Substitutions in a minibinder against a Clostridium carboxypeptidase regulatory-like domain-containing protein

Target sequence (possibly a single domain): MQNEKKKSIILYGSNLKCSKMCKVDIVVNNKRTTIIKGNVYNTDHSPLVGAAIEVKEINCETNRFKILGYCFTDYRGEYAFSLNPSWEMRYEILIYSPLIKF

Starting binder, 92 residues: MEEKVKELFVEMLKSSKIFKDLDLRIDSVEVEKIREDEDGYIAYRGAAKVTINGEKYVINGILKIQDDKPKLYLMIRLVKDGKIKSISYKIQ

This is the structural model for those sequences.
Amino acid sequence: MQNEKKKSIILYGSNLKCSKMCKVDIVVNNKRTTIIKGNVYNTDHSPLVGAAIEVKEINCETNRFKILGYCFTDYRGEYAFSLNPSWEMRYEILIYSPLIKF
Amino acid sequence: MEEKVKELFVEMLKSSKIFKDLDLRIDSVEVEKIREDEDGYIAYRGAAKVTINGEKYVINGILKIQDDKPKLYLMIRLVKDGKIKSISYKIQ
Repeated sequence: MQNEKKKSIILYGSNLKCSKMCKVDIVVNNKRTTIIKGNVYNTDHSPLVGAAIEVKEINCETNRFKILGYCFTDYRGEYAFSLNPSWEMRYEILIYSPLIKF
Repeated sequence: MEEKVKELFVEMLKSSKIFKDLDLRIDSVEVEKIREDEDGYIAYRGAAKVTINGEKYVINGILKIQDDKPKLYLMIRLVKDGKIKSISYKIQ
């Protein structure tokens, strides 16, 4: 059985700490929240709507991981989620094609 | 085996706060196991085409089972007159 529509994107915590997140409210919050956004498209460049996004946090030294959570692409093929990245961790996004299409 | 998971997905969907008081008709359901770990963690993704008051929706969700305790996470997408709108809810 082939899984033809699974996509994986690997993000590293150091890359996620970049200056794009300098606008986060810091008055009482000592967390560094990073917003990750992206788009998923079909091969014909139409949006891939309803794709499932699985977010893994992987320890760079041990390769142990945990699943942080899930979200789905919207009508534009866009997804978004927040992370509190750590220098010791890398992040992997797995993309599953939608089970039901319109 | 998938039939039991489909039944659980539908049961949890219908009993959720968003849908328990609605006239919800399930038109189709699909599930797929996406993860199974040695620690007893199992995750299925699910999708259902539904009709509510004559309008069609697609509901996406994740059914997580840990130590035989299922949890359902839903993301609702609206389809009306060929247009797609995304409405996201977290339901546990």

All structures and binding effects described here are computational predictions, not measurements.

1. The first candidate carries p.Asp37Met in strand 1 of the binder, where the aspartate grazes target Phe65. For this variant, the predicted affinity improves, and it becomes the parent. Met37 packs against Phe65, although binder Arg77 loses a hydrogen bond to the target Val49 backbone. A flexible, nonpolar side chain plausibly suits the aromatic ring better than a carboxylate.

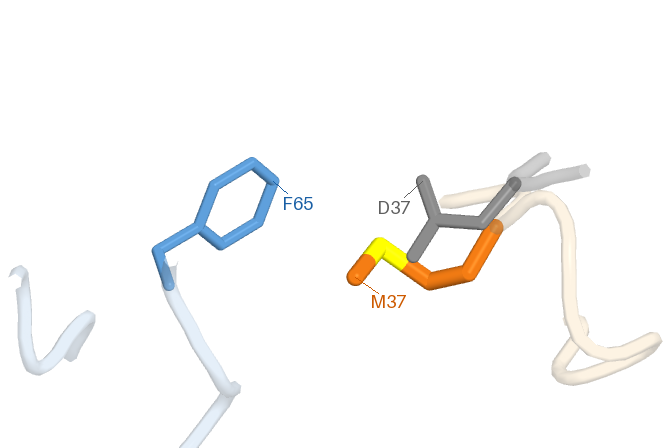
p.Asp37Met beside target Phe65, with the old side chain gray, the new one orange and target residues blue. In every panel, a dashed line is a polar contact in that particular model; a bond that most other predictions lack is treated as absent in the text.

2. p.Ala47Trp/p.Ala48Trp alters strand 2, where Ala47 packs against target Leu99 and Ile100, and Ala48 skims Ile100. This sequence is predicted to bind more loosely, so the parent stays. Trp47 meets target Leu99 and Lys101, while Trp48 finds no stable partner. The binder shifts and loses its Arg45 hydrogen bond to target Tyr96, suggesting that the added bulk is hard to accommodate.

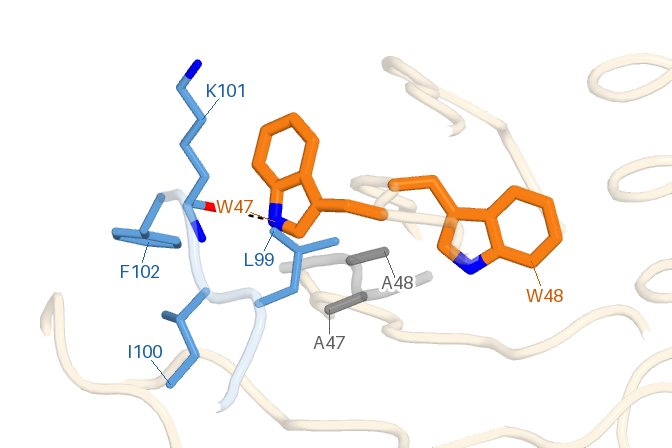
p.Ala47Trp/p.Ala48Trp with target Leu99 to Phe102.

3. p.Arg35Asn replaces a strand 1 arginine that forms a salt bridge with target Glu54, lies against Ile67 and approaches the like charge of Lys56. Against the parent, it is predicted to leave a poorer binder and is dropped. Asn35 hydrogen-bonds to target Glu54 and Tyr70, but these neutral bonds apparently cannot replace the charge pairing and packing of the longer arginine.

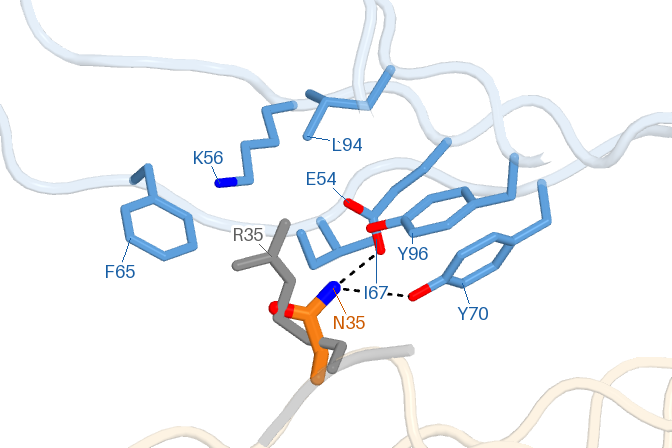
p.Arg35Asn with target Glu54, Lys56, Ile67 and Tyr70.

4. p.Tyr41Met/p.Arg45Tyr changes strand 2. Tyr41 brushes target Ile67 and Tyr70; Arg45 hydrogen-bonds to the backbone of target Tyr96 and Ser97 and packs against Tyr96 and Leu99. The pair likely makes binding neither tighter nor looser, and the parent stays. Met41 holds no lasting contact. Tyr45 bonds to the target Gly50 backbone and packs against Ala52, Phe72, Pro98 and Leu99, perhaps offsetting the lost arginine contacts.

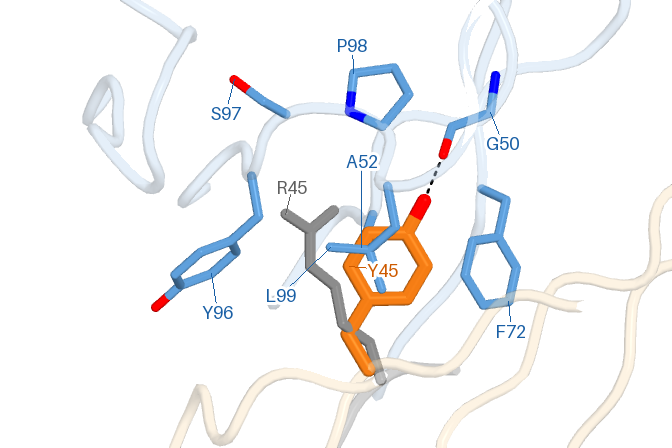
p.Arg45Tyr with target Gly50, Ala52, Phe72, Pro98 and Leu99.

5. In p.Ile34Tyr/p.Met75Leu, the original Ile34 (strand 1) rests on target Tyr70 and Tyr96, bonding to the latter through its backbone, and Met75 (strand 4) rests on target Cys71 and Phe72. The pair is predicted to reduce affinity sharply and is discarded. No reliable complex emerges. Tyr34 may crowd the target tyrosines, but its effect cannot be separated from that of Leu75.

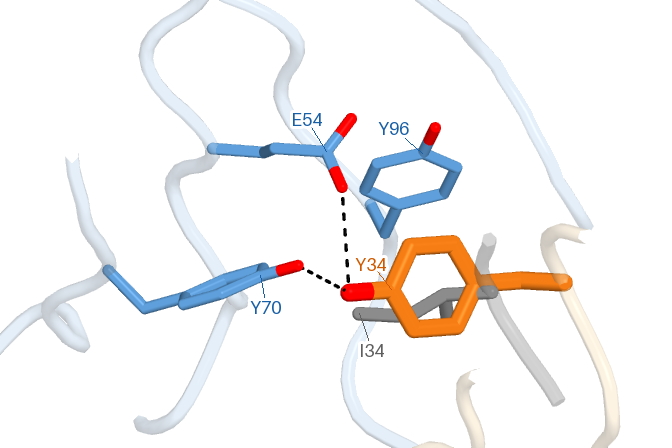
p.Ile34Tyr with target Glu54, Tyr70 and Tyr96.

6. p.Glu30Ile/p.Arg35Pro changes strand 1, where Glu30 lies against target Leu99 and Ile100, and Arg35 pairs with target Glu54. For this variant, the predicted affinity declines, so the parent stays. Ile30 keeps the same partners, Pro35 meets target Tyr96, and binder Glu36 gains a salt bridge to target Lys56. Losing the Glu54 bridge is again a possible cause, and proline may also distort the strand.

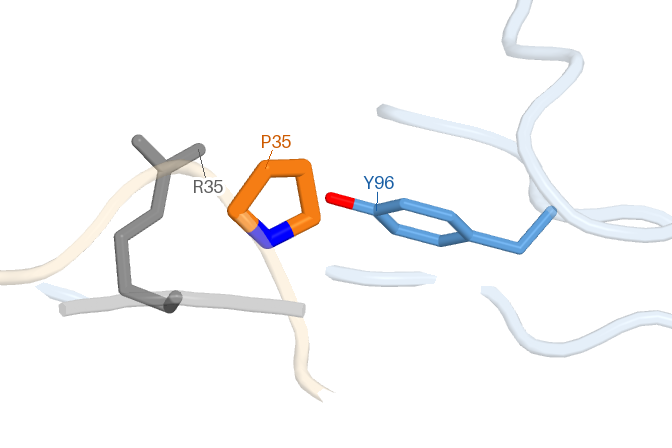
p.Arg35Pro near target Tyr96, with the old binder superimposed on the new pose.

7. p.Asn60Thr/p.Arg77Asp replaces Asn60 (strand 3), which packs against target Phe72, and Arg77 (strand 4), which grazes target Phe72, Thr73 and Asp74. This sequence is predicted to bind about as tightly as the parent, which is retained. Thr60 still meets Phe72, and Asp77 skims target Val49, Gly50 and Phe102. Tolerance of the charge reversal suggests that Arg77 contributes little.

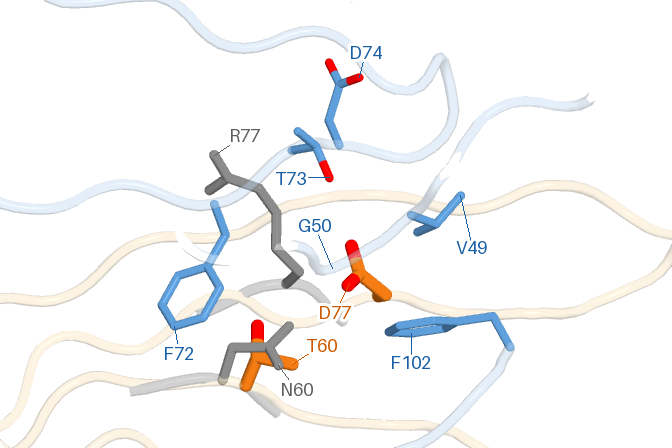
p.Asn60Thr/p.Arg77Asp with target Val49, Phe72, Asp74 and Phe102.

8. p.Ala47Val enlarges the strand 2 alanine facing target Leu99 and Ile100. Against the parent, it is predicted to leave a poorer binder and is dropped. Val47 touches the same residues, so the contacts alone give no explanation. Together with candidate 2, the result suggests that this position has little spare room.

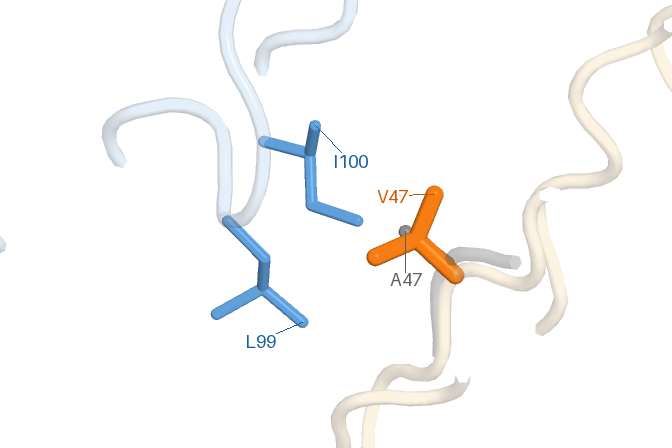
p.Ala47Val with target Leu99 and Ile100.

9. p.Glu32Asp/p.Lys49Arg alters Glu32 (strand 1), which lies against target Leu99, and Lys49 (strand 2), which lies against target Ile100. The pair likely leaves binding strength about level, and the parent stays. Both new residues keep the same charge and partner, which may explain the tolerance; binder Ala43 also reaches target Tyr70.

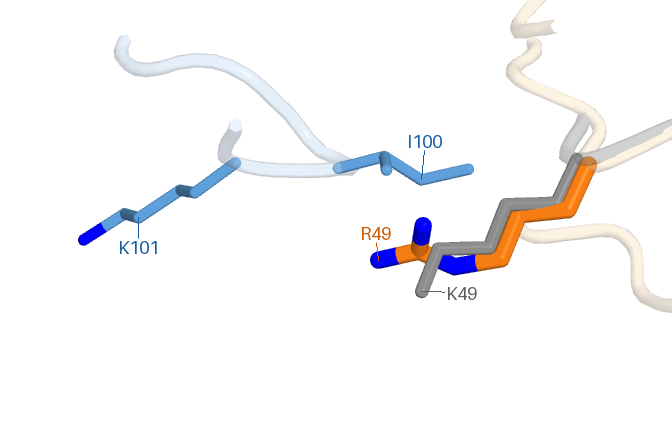
p.Lys49Arg with target Ile100 and Lys101.

10. p.Lys49Arg/p.Met75Ala again replaces the lysine beside target Ile100 and shortens the methionine on target Cys71 and Phe72. The pair is predicted to preserve affinity and is not adopted. Arg49 keeps Ile100 and bonds to the target Lys101 backbone, while Ala75 retains Phe72. Either the long methionine is dispensable or the new bond compensates.

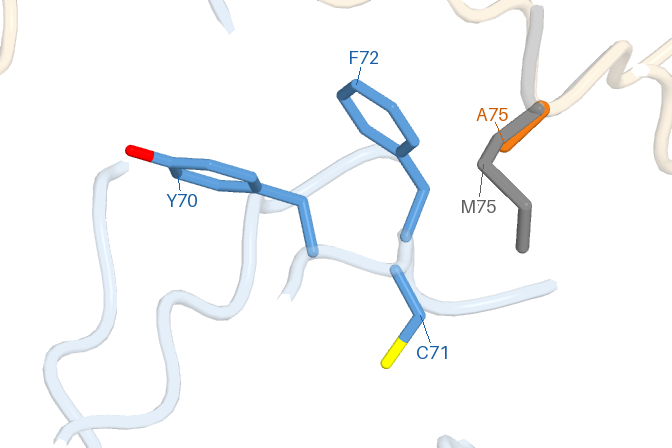
p.Met75Ala with target Tyr70, Cys71 and Phe72.

11. p.Glu30Asp/p.Val79Ile changes Glu30, which packs against target Leu99 and Ile100, and Val79 (strand 4), which packs against target Phe102. For this variant, the predicted affinity holds steady, and the parent stays. The shorter Asp30 only grazes Leu99, while Ile79 keeps Phe102. The packing of Glu30 may therefore matter little.

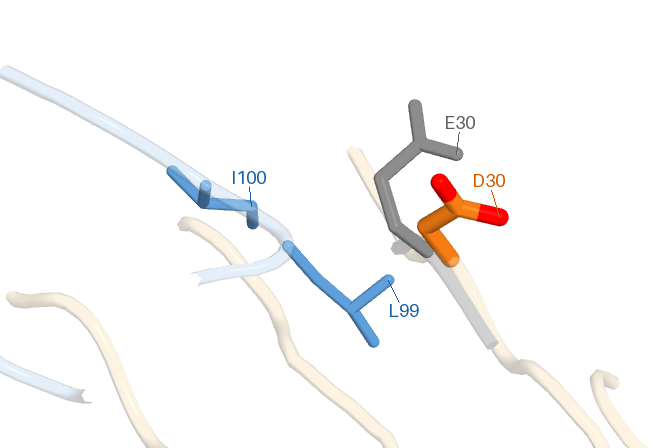
p.Glu30Asp with target Leu99 and Ile100.

12. p.Met37Asp/p.Gly46Ala reverts the methionine on target Phe65 and adds a methyl group in strand 2, where Gly46 skims target Leu99. This sequence is predicted to bind about as tightly as the parent, which is retained. Asp37 brushes target Ile67, and Ala46 still only skims Leu99. The contacts do not explain why reversion is tolerated, leaving the value of Met37 uncertain.

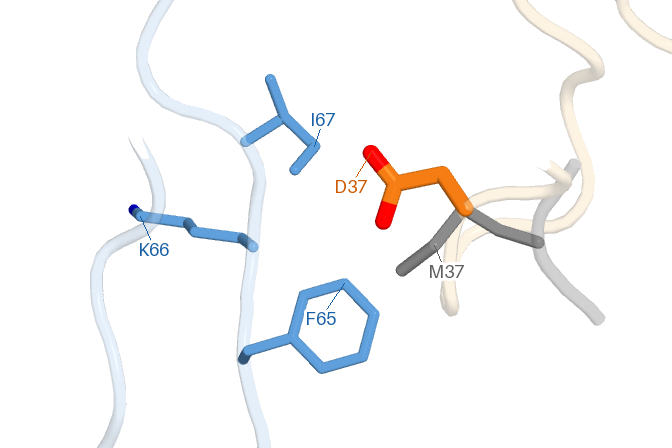
p.Met37Asp with target Phe65, Lys66 and Ile67.

13. p.Glu30Gly/p.Ile34Phe removes the side chain beside target Leu99 and Ile100 and replaces the isoleucine on target Tyr70 and Tyr96. Against the parent, it is predicted to leave a poorer binder and is dropped. Gly30 grazes Leu99. Phe34 adds target Ala52 but loses the backbone bond to Tyr96, and binder Arg45 also releases Tyr96. As in candidate 5, a ring at position 34 may fit badly, though glycine could also weaken the strand.

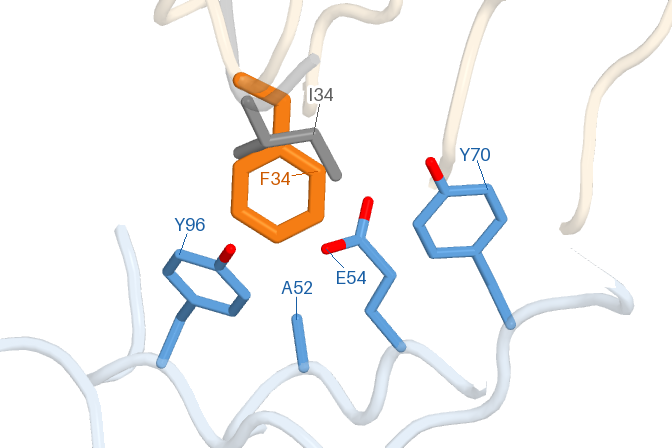
p.Ile34Phe with target Ala52, Tyr70 and Tyr96.

14. p.Lys49Thr/p.Arg77Lys replaces the lysine on target Ile100 and the arginine that grazes target Phe72 to Asp74. The pair likely makes binding neither tighter nor looser, so the parent stays. Thr49 only brushes Ile100, while Lys77 bonds to the Phe72 backbone and lies against Asp74. Small losses and gains may cancel.

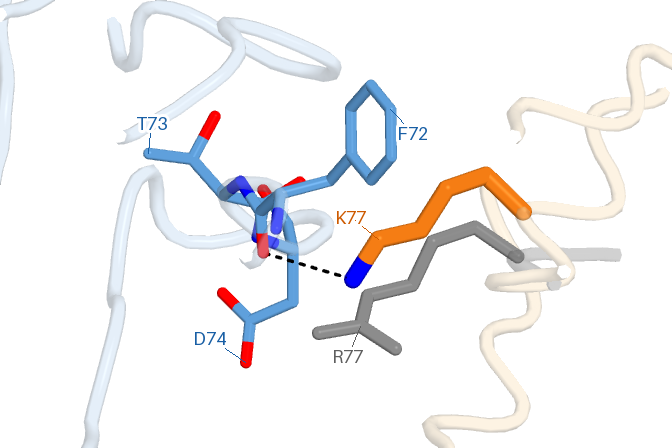
p.Arg77Lys with target Phe72, Thr73 and Asp74.

15. p.Ala48Thr/p.Arg77Phe changes two lightly engaged residues, Ala48 near target Ile100 and Arg77 near target Phe72 to Asp74. The pair is predicted to enhance affinity, and this candidate becomes the parent. Thr48 still only skims Ile100, whereas Phe77 packs against Phe72. Aromatic packing is a plausible explanation, although neither substitution is tested alone.

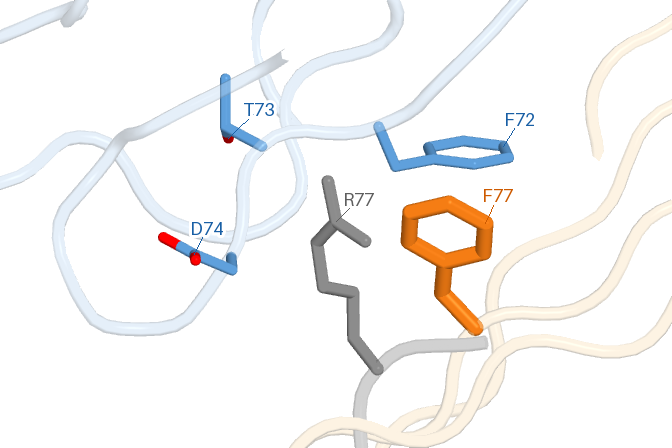
p.Arg77Phe with target Phe72, Thr73 and Asp74.

16. p.Met37Ile/p.Arg45Leu replaces Met37, now against target Ile67, and Arg45, which bonds to the target backbone at Tyr96 and Ser97. For this variant, the predicted affinity declines steeply, and the parent stays. Neither new residue holds a stable contact, and the binder shifts, taking its Ile34 away from target Tyr70 and Tyr96. Unlike arginine or tyrosine, leucine has no side-chain hydrogen bond to offer, which may remove an anchor; Ile37 could also contribute.

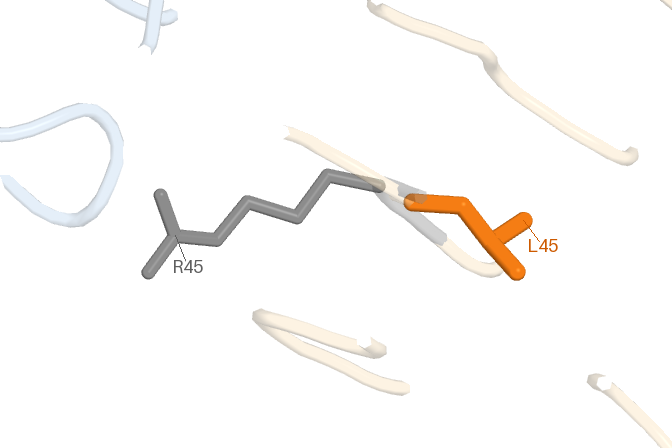
p.Arg45Leu, with the old binder superimposed on the new pose and no target residue near enough to draw.

17. p.Arg45Gln/p.Asn60Tyr changes the same arginine, which also packs against target Tyr96 and Leu99, and the asparagine on target Phe72. This sequence is predicted to bind more tightly and becomes the parent. Gln45 keeps the Ser97 backbone bond and Leu99 contact. Tyr60 packs against target Gly50, Phe72, Pro98 and Ile100 and bonds to the Ile100 backbone, while binder Tyr41 gains a hydrogen bond to target Tyr70. The pair may succeed by filling a nonpolar patch while keeping a polar anchor.

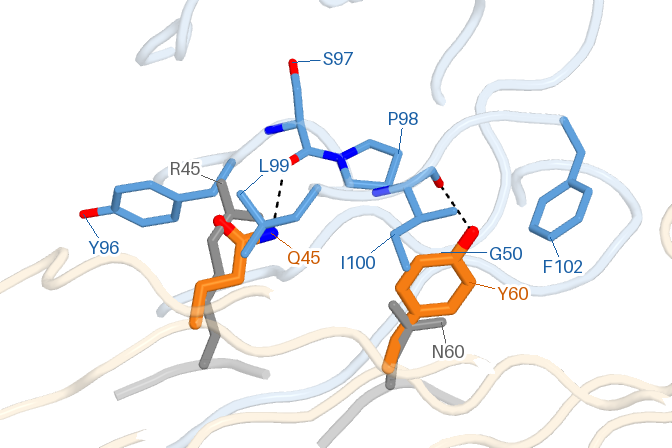
p.Arg45Gln/p.Asn60Tyr with target Gly50 and Tyr96 to Ile100.

18. p.Arg35Trp/p.Val58Tyr replaces the arginine paired with target Glu54 and the strand 3 valine on target Phe102. Against the parent, it is predicted to leave a far poorer binder and is discarded. The complex cannot be modelled with confidence. Tryptophan cannot form the salt bridge, and either large ring might crowd the interface.

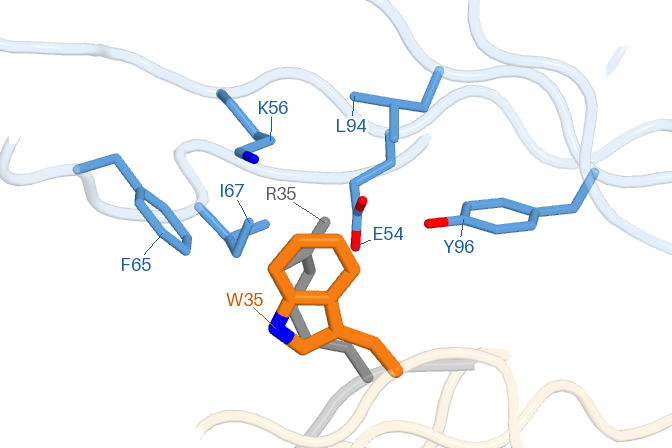
p.Arg35Trp with target Glu54, Lys56, Ile67 and Tyr96.

19. p.Lys49Leu/p.Phe77Asp alters Lys49, now against target Ile100 and Phe102, and Phe77, now against target Val49, Gly50, Asp74 and Tyr75. The pair likely makes a looser binder, so the parent stays. Leu49 grazes Ile100, Asp77 has no lasting contact, and binder Tyr60 loses target Pro98. Aspartate is tolerated in place of arginine in candidate 7, so the cost here may reflect lost aromatic packing, with Leu49 possibly contributing.

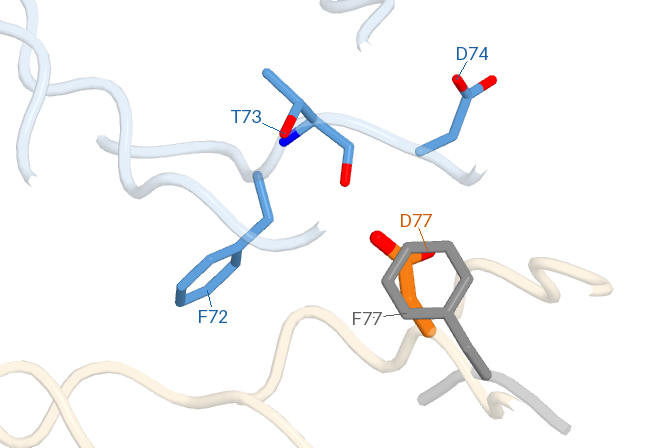
p.Phe77Asp near target Phe72, Thr73 and Asp74, with the old binder superimposed on the new pose.

The best design is candidate 17, carrying p.Asp37Met/p.Arg45Gln/p.Ala48Thr/p.Asn60Tyr/p.Arg77Phe. It is predicted to bind far better than the starting design, through a confidently modelled interface.

Final binder: MEEKVKELFVEMLKSSKIFKDLDLRIDSVEVEKIREMEDGYIAYQGATKVTINGEKYVIYGILKIQDDKPKLYLMIFLVKDGKIKSISYKIQ

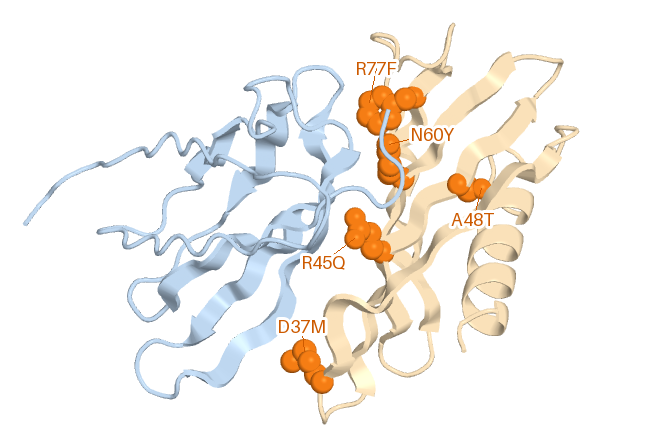
The final complex, with the target pale blue, the binder pale orange and substituted side chains as orange spheres.

Against this target, the predictions favor covering Phe72 and the Pro98 to Phe102 loop with nonpolar surface, anchored by hydrogen bonds to the loop backbone. In the binder, they favor tyrosine at 60, phenylalanine at 77 and a hydrogen-bonding side chain such as glutamine at 45, although each arrives with a second substitution. They also favor keeping Arg35 opposite target Glu54, Ile34 against target Tyr96 and the small Ala47 beside target Ile100. Support for Met37 on target Phe65 is weaker, and binder positions 30, 32, 49 and 79 tolerate conservative changes.

The clearest things to avoid, by these predictions, are enlarging binder position 47 and giving up the charge and reach of Arg35. Aromatic rings at 34 or 58, leucine at 45 and loss of the ring at 77 are also suspect, on the evidence of paired substitutions only.